# Shaping a minibinder against a bacterial ABM domain-containing protein

Target sequence: MSIGRVTVLEFQSPEDVDAAEAYYEKIRDQAFPTLELVLNIRTGPTSLMSIATYPSYDAAARNLPARQVFQKEVRARVTDTFYHEGDITYFFQNAVPVVEKERQP

Starting binder: SITEKDIEETVEKVIEGETIKEFIDVMMEFAVELALNVDGREADENFIQLLDMLIDYFEKNGSEKKNLSKKEVEDFLEMLRDIKKDLEQELNN

Computed backbone of the complex, before any changes:
């Protein structure tokens, strides 16, 4: 049974959110090798909610050196954070809708 | 695999840098290499050894870095010690 981890982050500036997400994308696979899915939701100019899923609590707790370096770099930009985790008891994803290219800037 | 020589070479590469960002970038490069080549317990143990060598170097020689303030060196040392503490706690659980 996969588990979910919800991390809520408040950053010092909007640019820090952008920087943290860019850094995460660069090292995600090495820092979080057991990650199944991640969704980031920008809940405000300086606010981010990250929802990640893993195959188990042990997989989610895997604290690799790359993850440690990443977390220290992110924490230097963060004013507040907390997280929760628990079993995923319901998951549904619809078919991918058709997206028109002409609507993208 | 990762050897003690690989760790020593990483220390030399960090020390050759001029800025805290360069030190952290080299450390991340090694952390990535560990993730690709060894399992997690071995990765933790090797990274802790790197941290020990860097802490020792910067405690003894950090004031001799012309491009770094005393505060920058102390902040870097605090970061190293924090990462080591967290990794050691995981290994002991």
């Amino acid at each position: 049974m996969s588990i979910g981890r919800v991390t809520v982050l408040e950053f010092q500036s909007p640019e820090d959110v952008d920087a943290a997400e860019a850094y995460y994308e660069k090292i995600r696979d090495q820092a979080f090798p057991t990650l199944e899915l991640v969704l980031n939701i920008r809940t405000g100019p300086t606010s981010l909610m990250s929802i990640a899923t893993y195959p188990s609590y042990d997989a989610a707790a895997r604290n690799l050196p790359a993850r440690q370096v990443f977390q220290k770099e992110v924490r230097a930009r963060v004013t507040d954070t907390f997280y929760h985790e628990g079993d995923i008891t319901y998951f549904f994803q619809n078919a991918v809708p058709v997206v028109e290219k002409e609507r993208q800037p | 695999s990762i050897t003690e020589k690989d760790i020593e070479e990483t220390v030399e590469k960090v020390i050759e840098g001029e800025t805290i960002k360069e030190f952290i970038d080299v450390m991340m490069e090694f952390a990535v290499e560990l993730a690709l080549n060894v399992d997690g317990r071995e990765a933790d143990e090797n990274f802790i050894q790197l941290l020990d060598m860097l802490i020792d170097y910067f405690e003894k020689n950090g004031s001799e870095k012309k491009n770094l303030s005393k505060k920058e060196v102390e902040d870097f040392l605090e970061m190293l010690r924090d990462i080591k503490k967290d990794l050691e706690q995981e290994l002991n659980n």

All structures and outcomes here are computed, not measured, and real binding may differ.

## Around target R62 and K72

The starting binder is our first reference. Its D39 grazes target R62, and its M79 rests against target K72. Might a variant with D39W and M79Y bind more poorly?

Prediction: Yes, poorer binding is expected, so the reference stands. The variant cannot be placed reliably on the target. Either large ring may fit badly, but their effects cannot be separated.

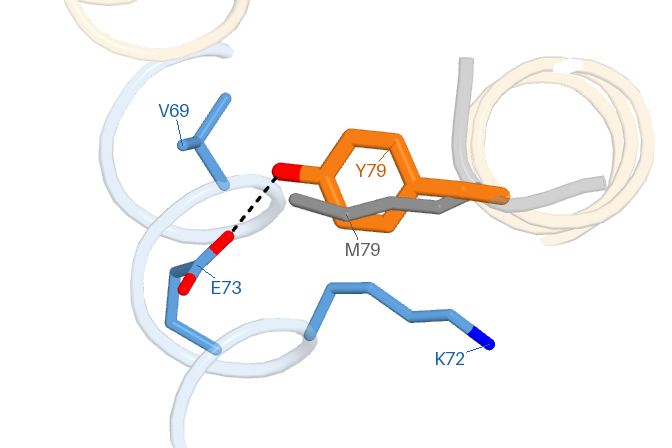
Binder M79Y is shown near target V69, K72 and E73, with the old side chain gray, the new one orange and target residues blue. Only one of the repeated predictions is pictured each time, with dashes for its possible hydrogen bonds; the text counts only contacts that most of the models share.

## Helix 2 and its neighbours

Binder A31 sits against target P65 and A66, and I83 against target Q68, V69 and K72, while D39 and D44 make only glancing contact. How would you characterise the effect of A31N, D39E, D44I and I83D?

Prediction: Very unfavourable; binding suffers and no clear complex emerges. Crowding at position 31 or a charge beside hydrophobic target V69 may be responsible.

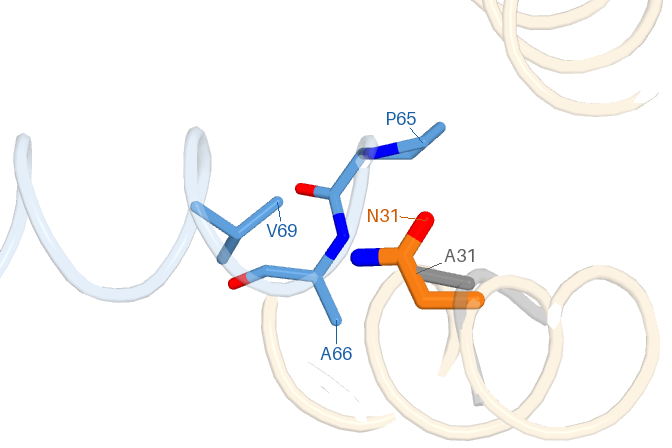
Binder A31N is overlaid on the reference pose near target P65, A66 and V69.

On binder helix 2, M28 nestles among target Y23, I27, A66, V69 and F70, while I24 meets target E73 and V32 meets target Q30. What is the expected outcome of I24E, M28Y and V32K?

Prediction: Probably much diminished binding, with no dependable pose. Glutamate could repel target E73, and rigid tyrosine may not fit where flexible methionine does.

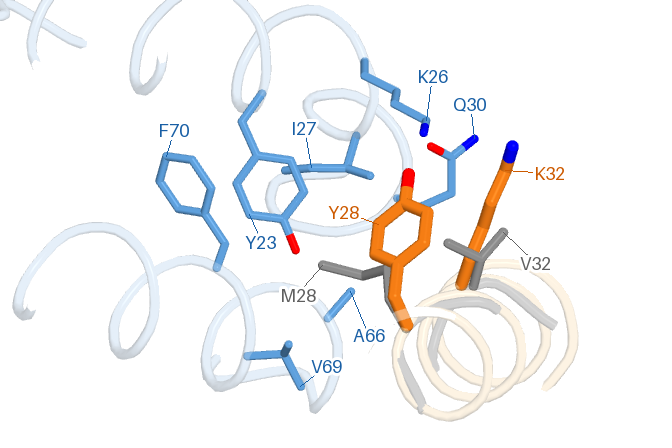
Binder M28Y and V32K are overlaid on the reference pose near target Y23, I27, Q30 and F70.

Binder V32 leans on target Q30, and E90, on helix 4, on target N63. Would dropping the V32F, E90I variant mean missing a better binder?

Prediction: No, drop it; modelled binding declines. Its placement is uncertain, though phenylalanine may be too bulky, and isoleucine cannot offer polar side-chain contacts.

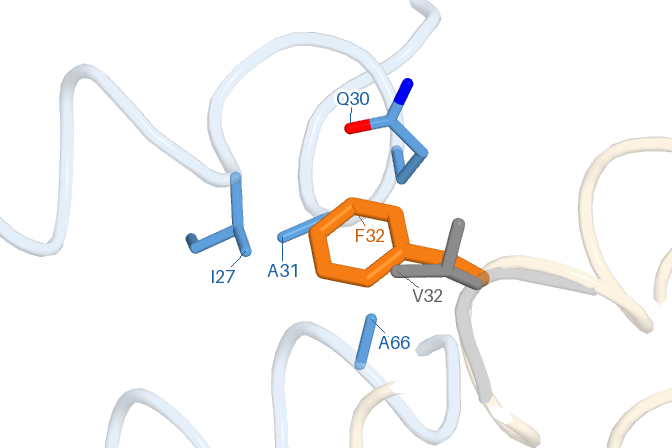
Binder V32F is overlaid on the reference pose near target I27, Q30 and A31.

Binder D86, on helix 4, forms a salt bridge with target K72. In the binder's loops, D39 brushes target R62 and G17 has no lasting contact. Are G17Q, D39S and D86N likely to make the binder stickier?

Prediction: Yes, likely stickier, and this variant becomes the reference. N86 lies against target Q68 and hydrogen-bonds to it, while Q17 and S39 have no steady partners. The new bond may compensate for the salt bridge, but the loop mutations could also contribute.

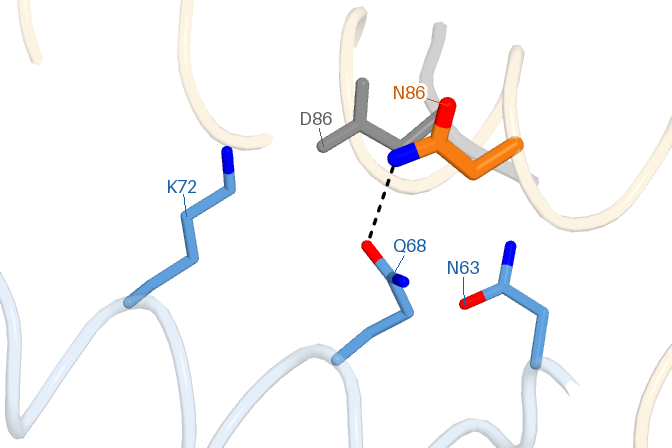
Binder D86N appears with target N63, Q68 and K72.

Binder A31 and V32 cover target P65, A66 and Q30. K21 skims target E73 and R77, and A43 skims target P65. Does a variant with K21A, A31G, V32R and A43L lose affinity?

Prediction: Yes, a large loss is expected, and the complex is poorly defined. Glycine removes a contacting methyl group and may loosen the helix, while arginine may be hard to accommodate.

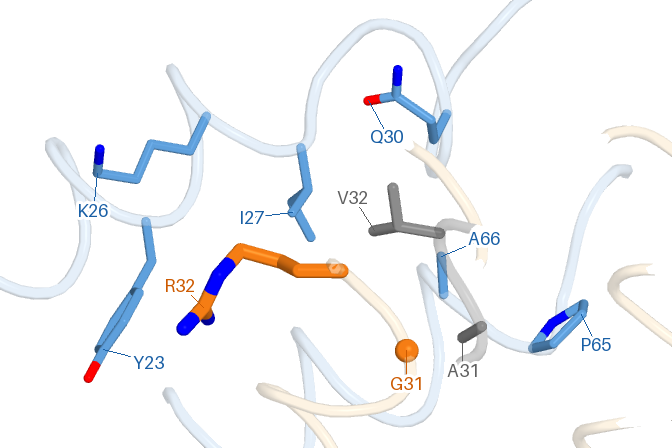
Binder V32R and A31G appear with target I27, Q30, P65 and A66.

Binder M28 fills the hydrophobic patch around target V69 and F70, one turn from where A31 meets target P65 and A66. Might M28L with A31Y bind more poorly?

Prediction: Yes, far poorer binding is expected, without a trustworthy pose. Tyrosine plausibly overfills alanine's space, although branched leucine may also fit less well than methionine.

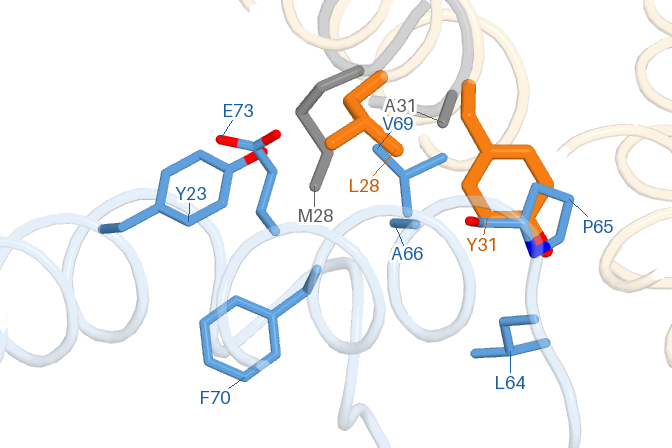
Binder M28L and A31Y are overlaid on the reference pose near target P65, A66, V69 and F70.

Binder I24 touches target E73, M28 occupies the hydrophobic patch, and N86 hydrogen-bonds to target Q68. How would you characterise I24G, M28F and N86D together?

Prediction: Strongly unfavourable for binding. No reliable contacts are available to explain it, but glycine may destabilise helix 2 just as the helix has to accommodate a rigid ring.

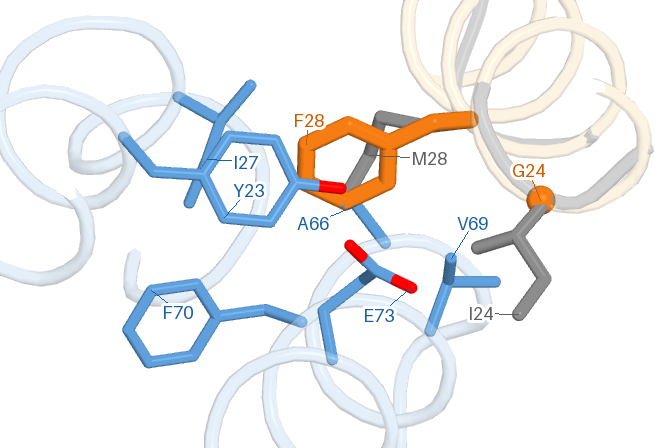
Binder M28F and I24G are overlaid on the reference pose near target Y23, V69, F70 and E73.

Binder A31 contacts target P65 and A66, V32 contacts target Q30, and N86 contacts target Q68. What should we expect from A31G, V32I and N86S?

Prediction: Probably greatly diminished binding, with the placement unresolved. Losing alanine's methyl group is again a suspect, and serine may be too short to reach target Q68.

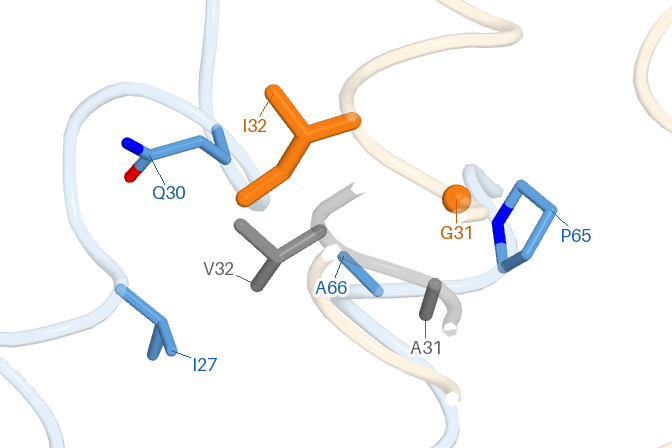
Binder V32I and A31G appear with target I27, Q30, P65 and A66.

## Helices 3 and 4 along the target helix

Binder I83 now rests on target Q68 and K72, M28 sits in the hydrophobic patch, and K21 grazes target E73 and R77. Would skipping the K21N, M28V, I83Q variant mean missing a better binder?

Prediction: No; computed binding declines sharply, and no convincing pose appears. Valine has less reach than methionine and glutamine is polar, so both helices may lose hydrophobic contact.

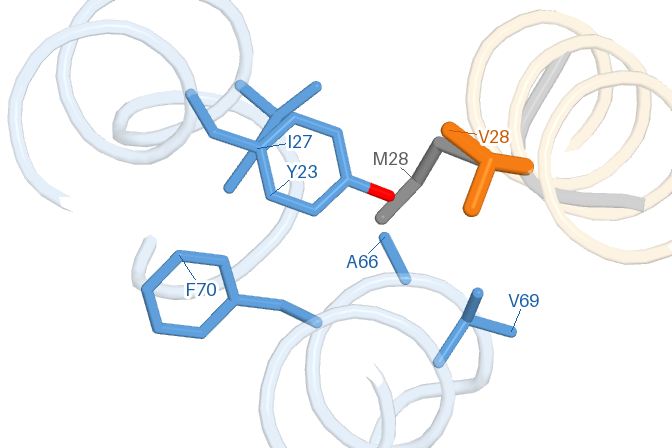
Binder M28V is overlaid on the reference pose near target Y23, I27, A66, V69 and F70.

Binder F47, on helix 3, covers target P65 and V69. D82 forms a salt bridge with target K72, and N86 bonds to target Q68. Are F47V, D82I and N86H likely to make the binder stickier?

Prediction: No, likely far less sticky. The arrangement is uncertain, but removing both an aromatic surface and a charge pair could explain the decline.

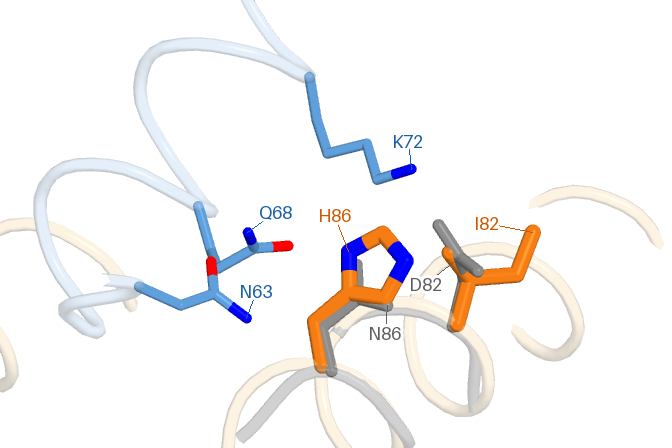
Binder N86H and D82I are overlaid on the reference pose near target N63, Q68 and K72.

Binder E90 touches target R62 and hydrogen-bonds to the backbone of target N63. A31 meets target P65 and A66, and N86 meets target Q68. Does the A31S, N86D, E90D variant lose affinity?

Prediction: Yes, predicted affinity falls steeply, leaving no clear pose. Serine may bury an unpaired hydroxyl, and the shorter D90 may miss the target backbone.

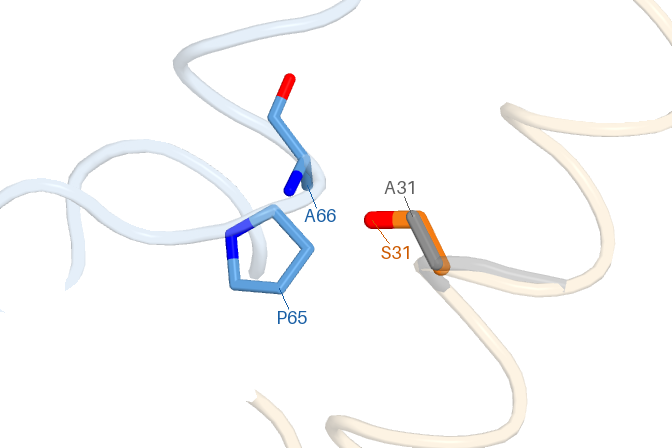
Binder A31S is overlaid on the reference pose near target P65 and A66.

Binder L87 lies against target P65 and Q68, I24 against target E73, and D82 pairs with target K72. Might I24V, D82E and L87N weaken binding?

Prediction: Yes, much poorer binding is expected. V24 keeps its contact and E82 bridges to target K72 and R75, but N87 only grazes target L64, P65 and Q68. The binder also shifts, taking M28 off target Y23 and I27. The extra salt bridge apparently cannot offset the losses, perhaps chiefly leucine's packing.

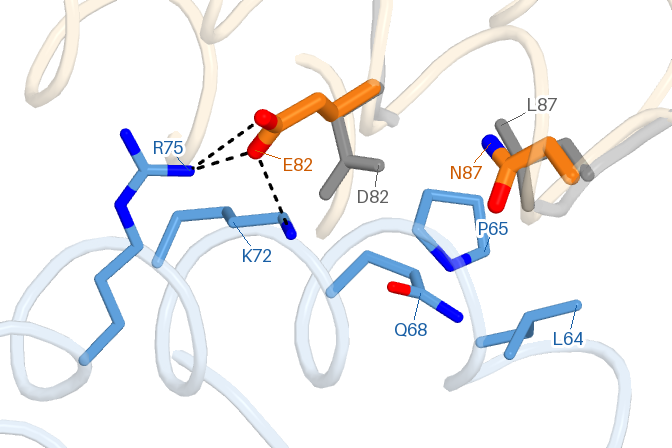
Binder L87N and D82E appear near target P65, Q68, K72 and R75, with the old binder overlaid on the new pose.

Binder A31, F47 and L87 surround target P65, also touching target A66, V69 and Q68, respectively. How would you characterise A31G, F47H and L87Y?

Prediction: Highly unfavourable; binding suffers and the binder finds no settled position. Making these residues smaller, more polar and bulkier, respectively, probably spoils their nonpolar fit around the proline.

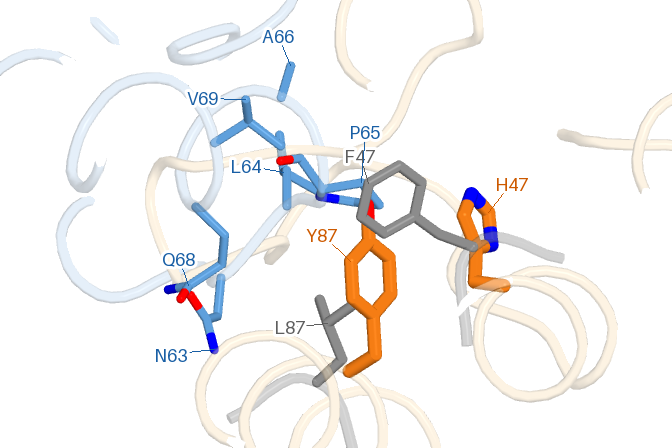
Binder L87Y and F47H are overlaid on the reference pose near target P65, Q68 and V69.

Binder D44, on helix 3, lightly touches target N63, L64 and P65, while loop residue N67 has no steady contact. What is the expected outcome of D44S and N67D?

Prediction: Probably greatly improved binding, making this the reference. S44 only skims target L64 and P65, and D67 gains no partner. The binder shifts, however: M28 leaves target Y23 and I27 for target A31, and V32 leaves target Q30 for target A31 and P33. Removing a charge near nonpolar residues may permit better seating, though neither mutation is tested alone.

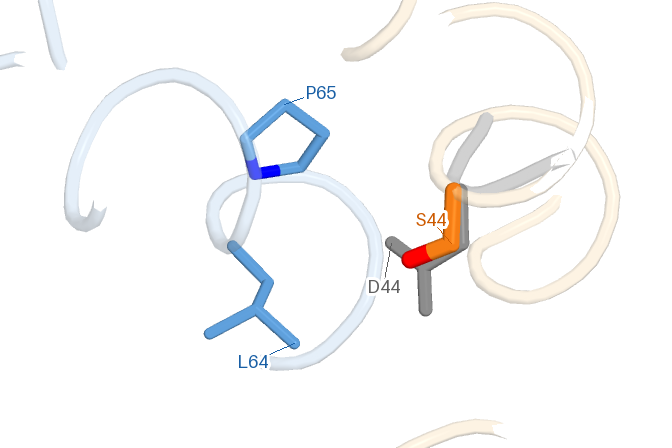
Binder D44S appears near target L64 and P65, with the old binder overlaid on the new pose.

## From target P33 to target K72

Binder V32 now touches target A31 and P33, and E90 touches target L64 and Y83. Binder I83 meets target Q68, V69 and K72, while D25 lies near the like-charged target E73. Would dropping the D25S, V32T, I83N, E90I variant mean missing a better binder?

Prediction: No, drop it; binding should decline sharply. The charge conflict disappears and T32 hydrogen-bonds to the backbone of target Q30. Yet N83 retains only target Q68, I90 retains only target L64, and binder A35 and L36 lose backbone hydrogen bonds to target R62. These losses likely outweigh the gains.

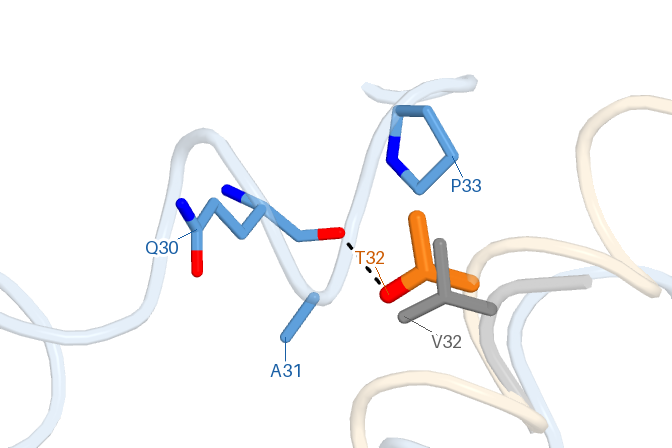
Binder V32T appears with target Q30, A31 and P33.

Binder F47 covers target P65 and V69, V32 meets target A31 and P33, and E90 meets target L64 and Y83. Are V32L, F47L and E90K likely to make the binder stickier?

Prediction: No, likely much less sticky, with no credible pose. The leucines preserve hydrophobicity but perhaps not fit, and the charge reversal could also hurt.

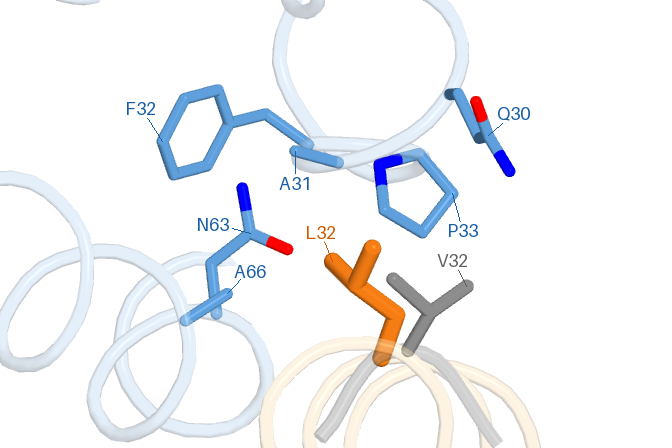
Binder V32L is overlaid on the reference pose near target Q30, A31 and P33.

Binder F47 and I83 both press on target V69 and its neighbours, while N37 brushes target R62. Does the N37D, F47Y, I83Q variant lose affinity?

Prediction: Yes, a large loss is expected. Y47 keeps only target P65, Q83 keeps only target Q68, and D37 has no steady contact. Binder M28 and V32 lose target F70 and P33, respectively. Weaker hydrophobic packing probably outweighs a new salt bridge from D82 to target R75.

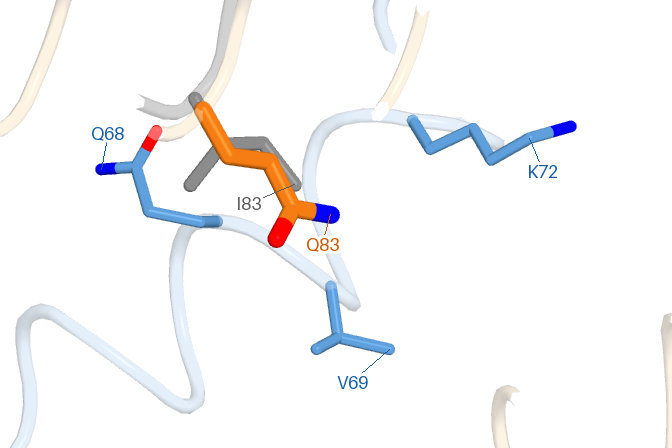
Binder I83Q appears with target Q68, V69 and K72.

Binder M79 rests on target K72 and N86 hydrogen-bonds to target Q68, while E12 and N61 have no lasting target contact. Might the E12K, N61K, M79F, N86D variant bind more poorly?

Prediction: No; it should bind better, and it becomes the reference. F79 spans target K72 and E73, D86 regains its salt bridge with target K72, and D82 switches its bridge to target R75. Binder A35 and A43 gain contacts with target N63 and R62, though M28 loses target F70. Broader packing and rearranged charge pairs may help, and the new lysines could contribute without steadily touching the target.

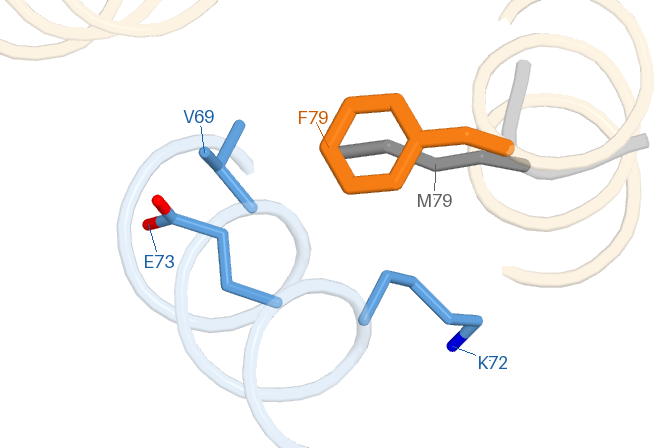
Binder M79F appears with target V69, K72 and E73.

## The whole interface

This last variant is the best overall, predicted to bind far better than the start. It carries E12K, G17Q, D39S, D44S, N61K, N67D and M79F, with position 86 back to aspartate.

Final binder: SITEKDIEETVKKVIEQETIKEFIDVMMEFAVELALNVSGREASENFIQLLDMLIDYFEKKGSEKKDLSKKEVEDFLEFLRDIKKDLEQELNN

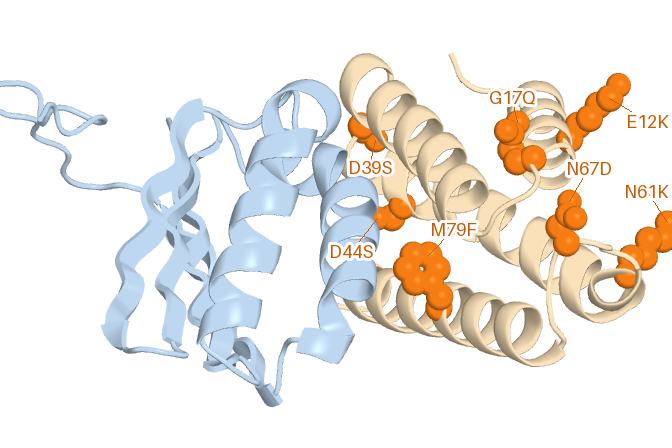
The final complex shows the target in pale blue and the binder in pale orange, with side chains that differ from the start as orange spheres.

The predictions favour a closely fitted hydrophobic face against the target helix around P65, A66 and V69. On the binder, that means flexible M28, small A31, aromatic F47, and aliphatic I83 and L87, flanked by I24 on target E73 and V32 on target P33.

At the edges, they favour binder F79 against target K72 and E73, acidic D82 and D86 opposite target R75 and K72, and E90 hydrogen-bonded to target Y83. Asparagine also appears workable at binder position 86, and small, neutral serines at 39 and 44 accompany gains.

The predictions argue against resizing binder residues 28, 31 and 32, replacing F47, or making 83 or 87 polar, even when a salt bridge or hydrogen bond is gained elsewhere. Because every variant combines mutations, these preferences are inferred from patterns across variants.